# Redesigning a nanobody against a Gnk2-homologous domain-containing protein

Target, a Gnk2-homologous domain-containing protein from rosids: MNLLNMLLISLFLSGCSCRADPLWNSCNGNTNISSSSRISANIDRLLAEVVSKTALTGYIATSLGKDPDKVYGLAECRGDVSSKDCLSCIRDAAKQIRQRCPNQADARIWYDYCFLRYNKDYFVREVNTS

Starting nanobody, numbered sequentially like the target: QVQLVESGGGLVQAGGSLRLSCAVSGRIGSRSILGWFRQAPGKEREFVATIMWNGALILYADSVKGRFTISRDTAKNMVFLQMNSLKIEDTALYYCAVLGGGFFSEASYAEKYDYWGQGTQVTVSS

The predicted pose of the binder on its target:
């Protein structure tokens, strides 16, 4: 392996060290679902919307699908976190929550900079937007 | 470095209206959270309403929903609380507060707020 390849490998490894780790997660064992279910697929689509939109204002509450397969999601970033760091935190949260709670329809994950939850049951307090 | 000055309190008959103002000095981040809280004698400080400075989010306590409206004017660096259909139980010292580095889901918790005004008294008589 030449010096250039060792430098490129080192740069890739260094780039991975900047991501914050989650503080805590919760997988609700009363909400078990199959990874092949329509609810599970809707969770993945919901999370894609959450990742794409949360950093616009620092908060999103949204839903996806139709009953009985409808899912609800909420994500937010700390008020003093930049849009870039908010996006990075939410992207990692969306990845980690599915790895940690692959078979639960109600799951939560907490970071220093952000929070993410989804559930098959409605859970969001009414929040008005202007 | 943020200072808050409330005004607009006073004595009003039940069923009446008041408009509270909060002048904010210093820099307010676009995702900063501004709230109104109140404290009646012998009671703990309770949440009334909160707004994100960029206008994206508003939350009200159940006891004031439909009667009170929170708003802000970014050009004047001000937050307002329009109080309609006032009740005797709305009598309290009303505080404006700012949370610069927090989550909106925690915006109803007084202990999370960094900066507070001295308050303006609202007294509702029968």
């Amino acid at each position: 392996m030449n010096l250039l390849n060792m430098l490129l490998i080192s740069l890739f490894l260094s780039g991975c060290s900047c991501r914050a780790d989650p503080l805590w997660n919760s997988c609700n064992g009363n909400t078990n679902i199959s990874s092949s279910s329509r609810i599970s697929a809707n969770i993945d689509r919901l999370l894609a919307e959450v990742v794409s939109k949360t950093a616009l204002t620092g908060y999103i509450a949204t839903s996806l699908g139709k009953d009985p397969d409808k899912v609800y999601g909420l994500a937010e970033c700390r008020g003093d976190v930049s849009s870039k760091d908010c996006l990075s935190c939410i992207r990692d949260a969306a990845k980690q929550i599915r790895q940690r709670c692959p078979n639960q329809a109600d799951a939560r994950i907490w970071y220093d900079y952000c929070f993410l939850r989804y559930n098959k049951d409605y859970f969001v307090r009414e929040v008005n937007t202007s | 470095q943020v200072q808050l000055v409330e005004s607009g309190g006073g004595l009003v008959q039940a069923g009446g209206s008041l408009r509270l103002s909060c002048a904010v000095s210093g820099r307010i981040g676009s995702r900063s959270i501004l709230g109104w809280f109140r404290q009646a004698p012998g009671k703990e400080r309770e949440f009334v309403a909160t707004i994100m400075w960029n206008g994206a989010l508003i939350l009200y306590a159940d006891s004031v929903k439909g009667r009170f409206t929170i708003s802000r004017d970014t050009a004047k660096n001000m937050v307002f609380l329009q109080m309609n259909s006032l009740k005797i139980e709305d009598t309290a010292l009303y505080y404006c507060a700012v949370l610069g580095g927090g989550f909106f889901s925690e915006a109803s918790y007084a202990e999370k707020y960094d900066y507070w005004g001295q308050g303006t008294q609202v007294t509702v008589s029968s």

All structures and binding outcomes here are computed predictions, not measurements.

## F103→M/S105→E

Problem: In the binder's CDR3, F103 packs against target E76, C77, R78, Y113 and C114, while S105 hydrogen-bonds to E76. Can methionine and glutamate take over?

Solution: The mutant scores far below the starting design, with no reliable binding pose. Losing the ring may leave that patch unfilled, and E105 could repel target E76.

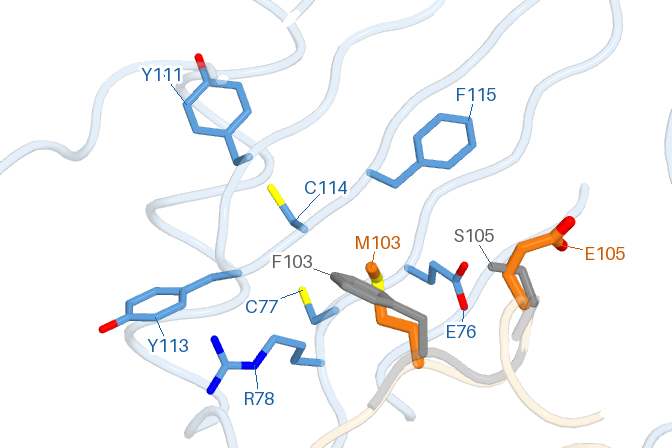
F103→M/S105→E laid onto the earlier pose near E76, C77, R78 and Y113, with old side chains gray, new ones orange and target residues blue. The close-ups each come from a single predicted structure, whose polar contacts are dashed; the text follows the consensus of the predictions, so the two can differ.

## L57→Y/G101→Y

Problem: Binder L57, in CDR2, rests on target Y59 and V127, and G101, in CDR3, grazes R78 and D80. What do two tyrosines do?

Solution: Predicted affinity is far lower, and no convincing complex forms. Either ring may be too bulky for its site.

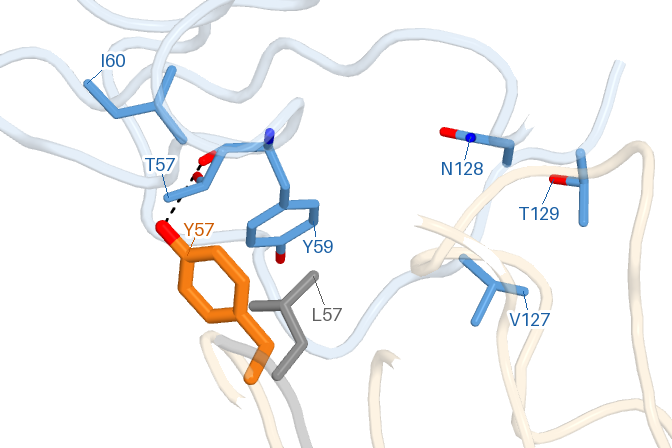
L57→Y with target T57, Y59 and V127.

## L59→W/F103→A

Problem: The binder's L59, in CDR2, only brushes target E126, whereas F103 covers the patch around C77. How does exchanging them for tryptophan and alanine go?

Solution: This mutant is far inferior by the score, its placement uncertain. Alanine probably gives up most of F103's packing, though tryptophan may share the blame.

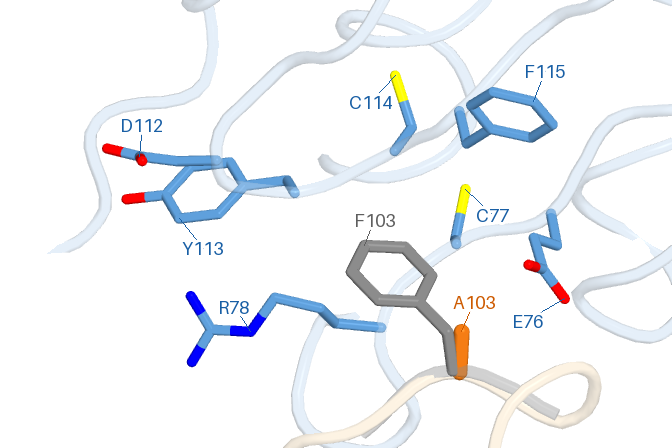
F103→A with target E76, C77, R78, Y113 and C114.

## G100→R/S105→Y

Problem: In CDR3, binder G100 lightly touches target G79 and D80, and S105 bonds to E76 through both backbone and side chain. Do larger residues fit?

Solution: The pair is computed to be favorable and becomes the running best. Y105 keeps the backbone bond and packs on target F115, a plausible aromatic gain, while R100 remains peripheral. Binder R31 gains a bond to the C77 backbone, and binder A56 leaves target T57.

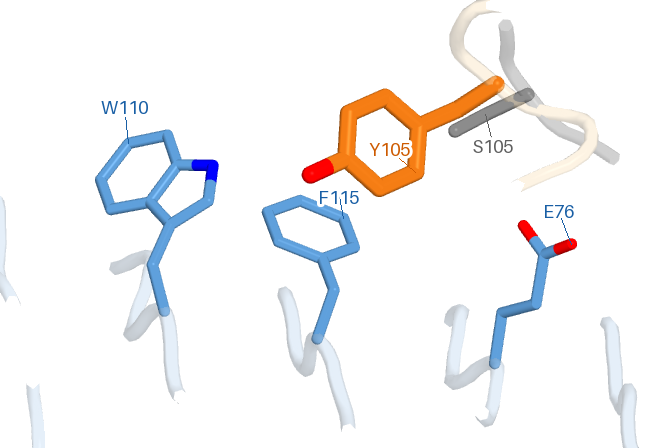
S105→Y with target E76, W110 and F115.

## L57→N/F104→K

Problem: Binder L57 packs on target Y59 and V127, and F104, in CDR3, makes a backbone hydrogen bond to E76. Can both turn polar?

Solution: The mutant scores far below the running best. N57 hardly reaches Y59. K104 packs on Y59 and keeps its bond, but binder Y105 loses its own to E76. The surface around Y59 may prefer nonpolar partners.

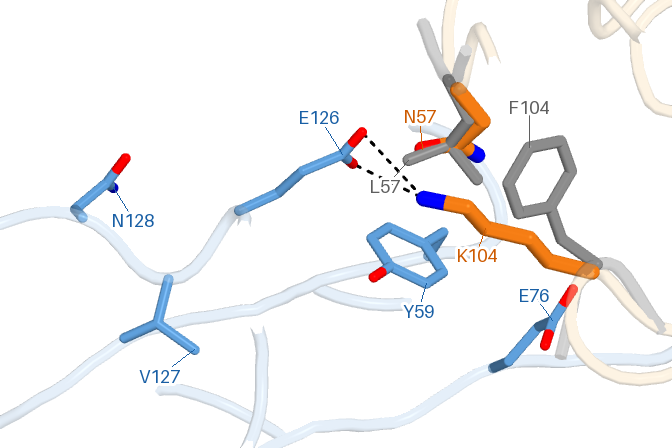
L57→N/F104→K with target Y59, E76 and V127.

## L57→F/Y105→T

Problem: What if the binder gains a ring at L57, against target Y59 and V127, and gives up the one at Y105, against F115?

Solution: Predicted affinity is lower. F57 retains only Y59. T105 packs on L74 and E76 and adds a hydrogen bond to E76, but loses F115. Binder N54 and A56 engage target T57, while R31 releases C77. The new contacts may not replace aromatic packing.

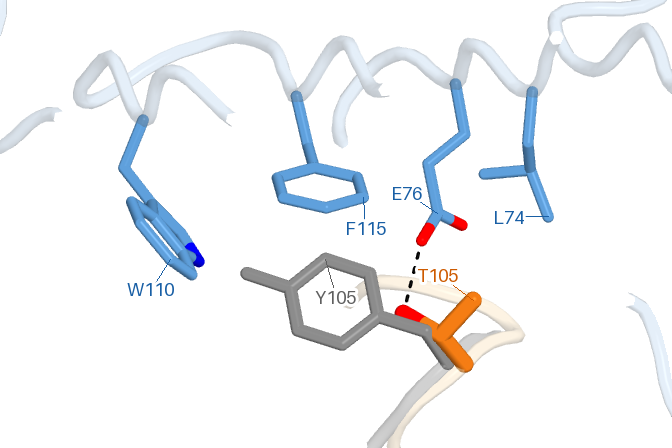
Y105→T with target L74, E76, W110 and F115.

## F103→R/F104→Y

Problem: Binder F103 lies against target E76 through R78, and F104's backbone bonds to E76. Do arginine and tyrosine suit these spots?

Solution: The changes are computed to be strongly unfavorable, leaving no dependable pose. Arginine's charge beside target R78 seems a likelier problem than tyrosine's added hydroxyl.

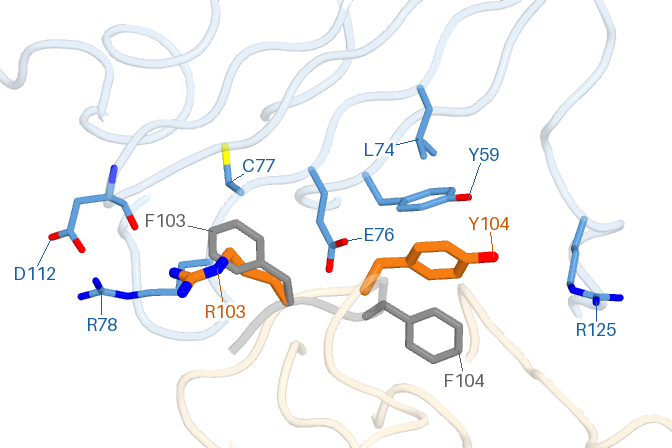
F103→R/F104→Y laid onto the earlier pose near target Y59, E76, C77 and R78.

## F103→S/Y105→F

Problem: What happens when binder F103, on the C77 patch, becomes serine, and Y105, on target F115, sheds its hydroxyl?

Solution: The mutant scores far below the running best and finds no settled position. Every replacement of F103 so far has gone this way, which points to its ring, although none was made alone.

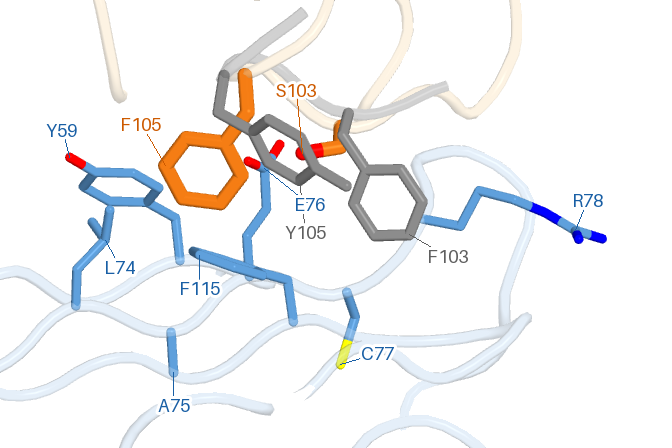
F103→S/Y105→F laid onto the earlier pose near target E76, C77, R78 and F115.

## L57→V/S108→Y

Problem: Binder L57 touches target Y59 and V127, while S108, in CDR3, has no lasting contact. What comes of shrinking one and enlarging the other?

Solution: Predicted affinity is higher, making this the running best. The pose shifts, with V57 keeping Y59 and Y108 taking over V127. Binder N54 and A56 engage target T57, F104 packs on Y59, and R31 loses its C77 bond. The smaller valine may let CDR2 settle closer.

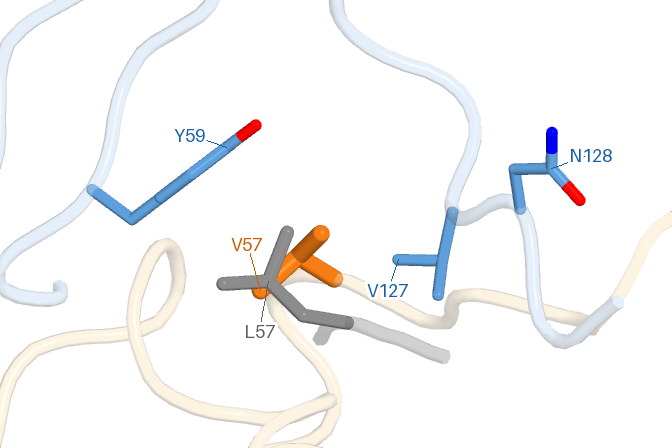
L57→V with target Y59, V127 and N128.

## R31→I/G101→Q

Problem: Binder R31, in CDR1, packs on target T57 and G79 and bonds to the backbones of R78 and V81. G101 skims R78 through D80. Can isoleucine and glutamine serve instead?

Solution: The result is far inferior by the score. I31 packs on G58 and G79 but cannot make arginine's hydrogen bonds, a likely cost. Q101 and the R100 backbone engage target D80, while binder A56 and Y108 lose their contacts.

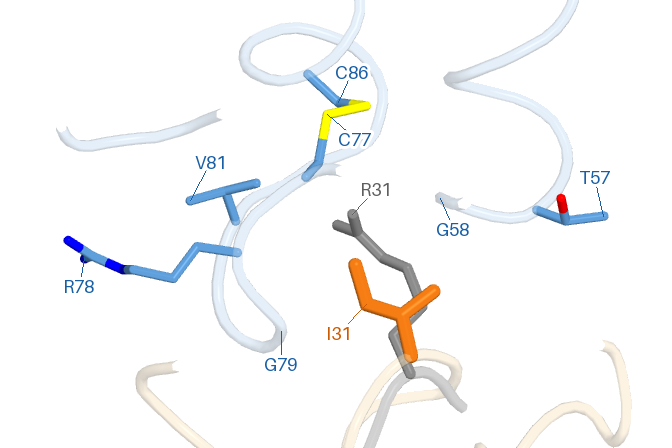
R31→I with target T57, R78, G79 and V81.

## R100→E/Y108→G

Problem: Binder R100 just reaches target G79 and D80, and Y108 packs on V127. What follows from reversing the charge and removing the ring?

Solution: This mutant scores above the running best and replaces it. E100 is as peripheral as arginine was, and G108 has no stable contact. The contacts do not explain the gain, but packing on V127 appears dispensable.

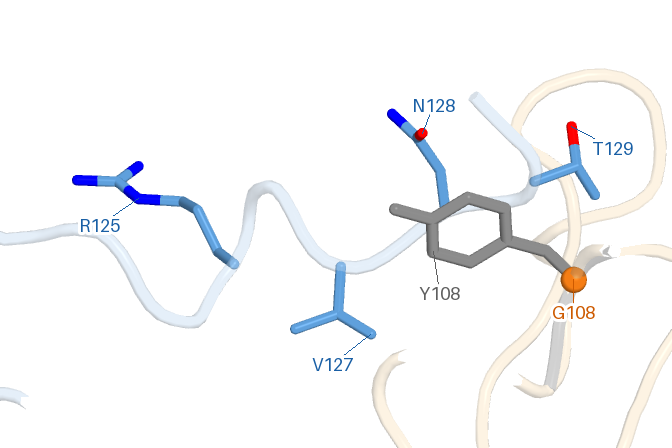
Y108→G with target R125, V127 and N128.

## Y105→T/G108→T

Problem: Binder Y105 now packs on target E76, W110 and F115, while G108 has no regular partner. How does threonine do at both?

Solution: The pair is computed to be unfavorable. T105 again packs on L74 and bonds to E76, but leaves W110 and F115. Since T108 gains no contact, the lost aromatic packing is the likelier cause.

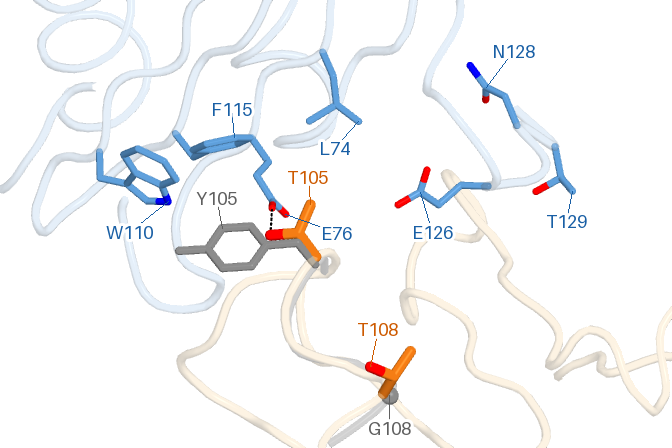
Y105→T/G108→T with target L74, E76, W110 and F115.

## G101→S/G102→N

Problem: In CDR3, binder G101 skims target R78 through D80, and G102 makes a backbone-to-backbone hydrogen bond with G79. Can these glycines accept side chains?

Solution: Predicted affinity is much lower, although N102 keeps the bond and S101 still grazes R78 and D80. The contacts offer little explanation, but the loop may need backbone angles that glycine adopts most easily.

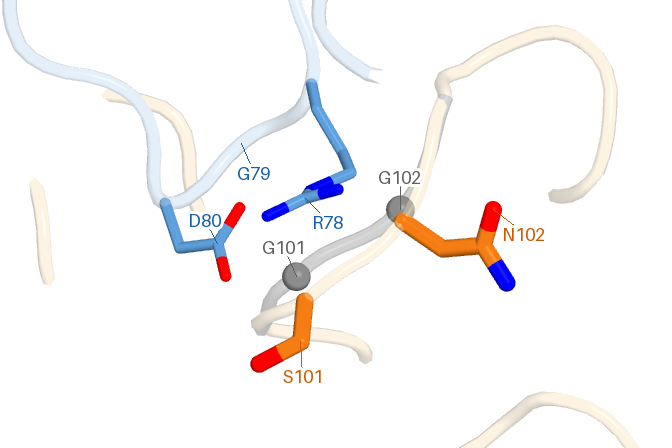
G101→S/G102→N with target R78, G79 and D80.

## Y105→S/Y109→Q

Problem: Binder Y105 sits on target W110 and F115, while Y109, also in CDR3, makes no persistent contact. Is either ring needed?

Solution: The mutant scores below the running best. S105 hydrogen-bonds to E76 but loses the packing, and Q109 gains nothing. As with threonine, a polar bond seems a poor trade for the ring at 105.

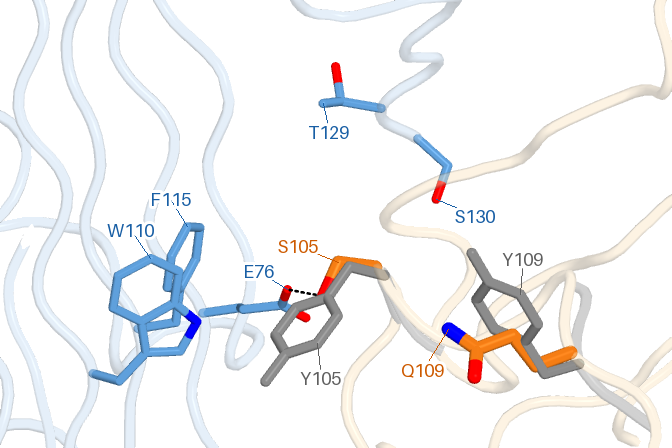
Y105→S/Y109→Q with target E76, W110 and F115.

## G101→N/G108→Y

Problem: Binder G101 brushes the target's R78–D80 loop, and G108 has no steady partner. What do asparagine and tyrosine bring?

Solution: The mutant is inferior by the score. N101 packs on D80 and Y108 regains V127, but binder framework residue K65 comes near target R125. That repulsion, or losing glycine at 101, may outweigh the new packing.

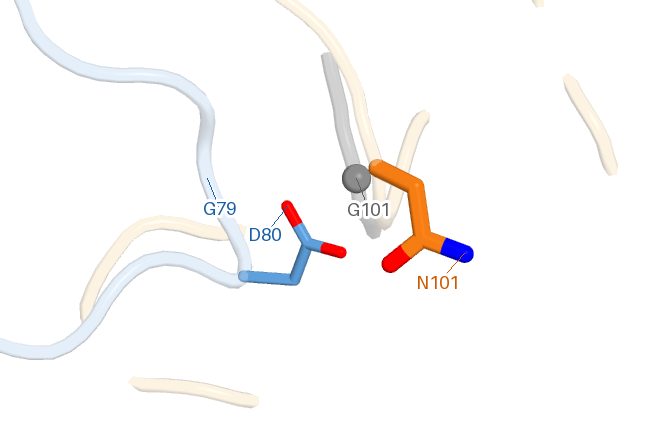
G101→N with target G79 and D80.

## R31→K/M52→L

Problem: Binder R31 packs on target T57, G58 and G79 and bonds to the V81 backbone. M52, in CDR2, grazes T57 and Y59. Are conservative changes tolerated?

Solution: Predicted affinity is lower. K31 keeps the bond but loses T57, while L52 touches what methionine did. Arginine's broad, flat tip may fit this loop better.

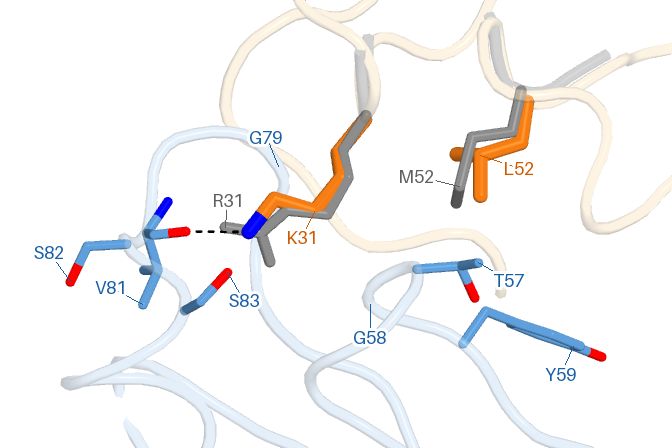
R31→K/M52→L with target T57, G58, Y59, G79 and V81.

## G101→Y/Y109→Q

Problem: What if binder G101, at the edge of target R78 through D80, becomes tyrosine, and the unengaged Y109 becomes glutamine?

Solution: The changes are computed to be unfavorable. Y101 packs on D80, and Q109 stays unengaged. Every mutant with a side chain at 101 has scored lower, suggesting a preference for glycine, though each carried a second change.

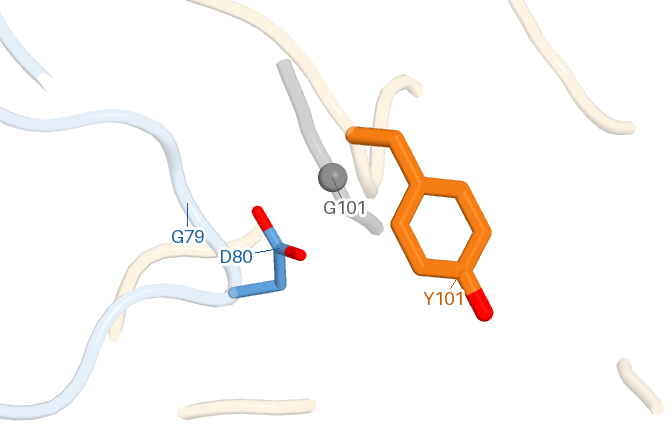
G101→Y with target G79 and D80.

## V57→A/F104→L

Problem: Binder V57 and F104 both pack on target Y59, and F104's backbone bonds to E76. Can smaller nonpolar residues do the same?

Solution: The mutant scores about level with the running best, which stays. A57 and L104 preserve those contacts, and binder framework residue F47 picks up target V127. Modest nonpolar groups seem sufficient around Y59.

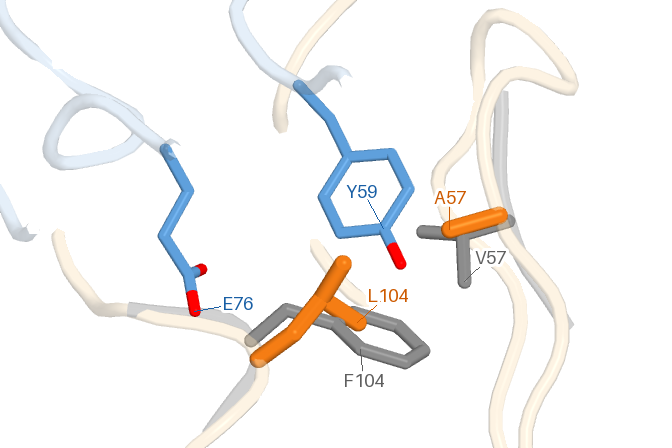
V57→A/F104→L with target Y59 and E76.

## The final design and what this target wants

The overall best is the R100→E/Y108→G mutant, which differs from the start by L57→V/G100→E/S105→Y/S108→G. It scores far above the starting design, with a confidently predicted interface.

Final sequence: QVQLVESGGGLVQAGGSLRLSCAVSGRIGSRSILGWFRQAPGKEREFVATIMWNGAVILYADSVKGRFTISRDTAKNMVFLQMNSLKIEDTALYYCAVLEGGFFYEAGYAEKYDYWGQGTQVTVSS

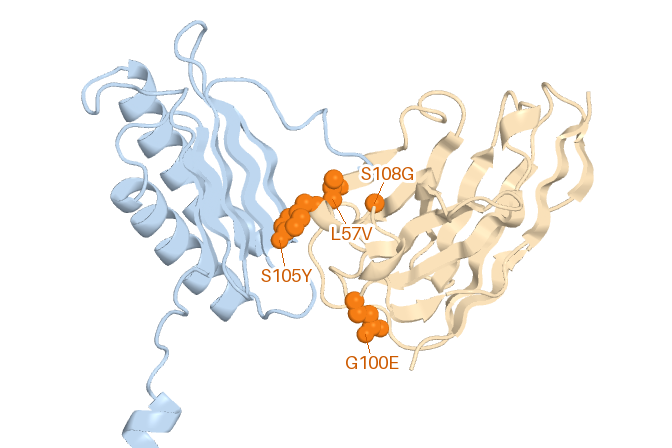
The final complex, with the target pale blue, the binder pale orange and side chains that differ from the start as orange spheres.

Changes came in pairs, so preferences at single positions are inferences. The predictions favor a CDR3 with two aromatic anchors: F103 against target E76–R78 and Y113–F115, and Y105 against E76, W110 and F115. Backbone hydrogen bonds hold this loop, from binder 102 to target G79 and from 104 and 105 to E76.

Around that core, they favor arginine at binder 31 for the target's G79–V81 loop, N54 and A56 against target T57, and nonpolar partners for target Y59: valine or alanine at 57, phenylalanine or leucine at 104. Binder positions 100 and 108 need no firm contact.

The predictions argue against replacing F103, putting small polar residues at 105, placing bulky or polar ones at 57, and adding side chains to G101 and G102.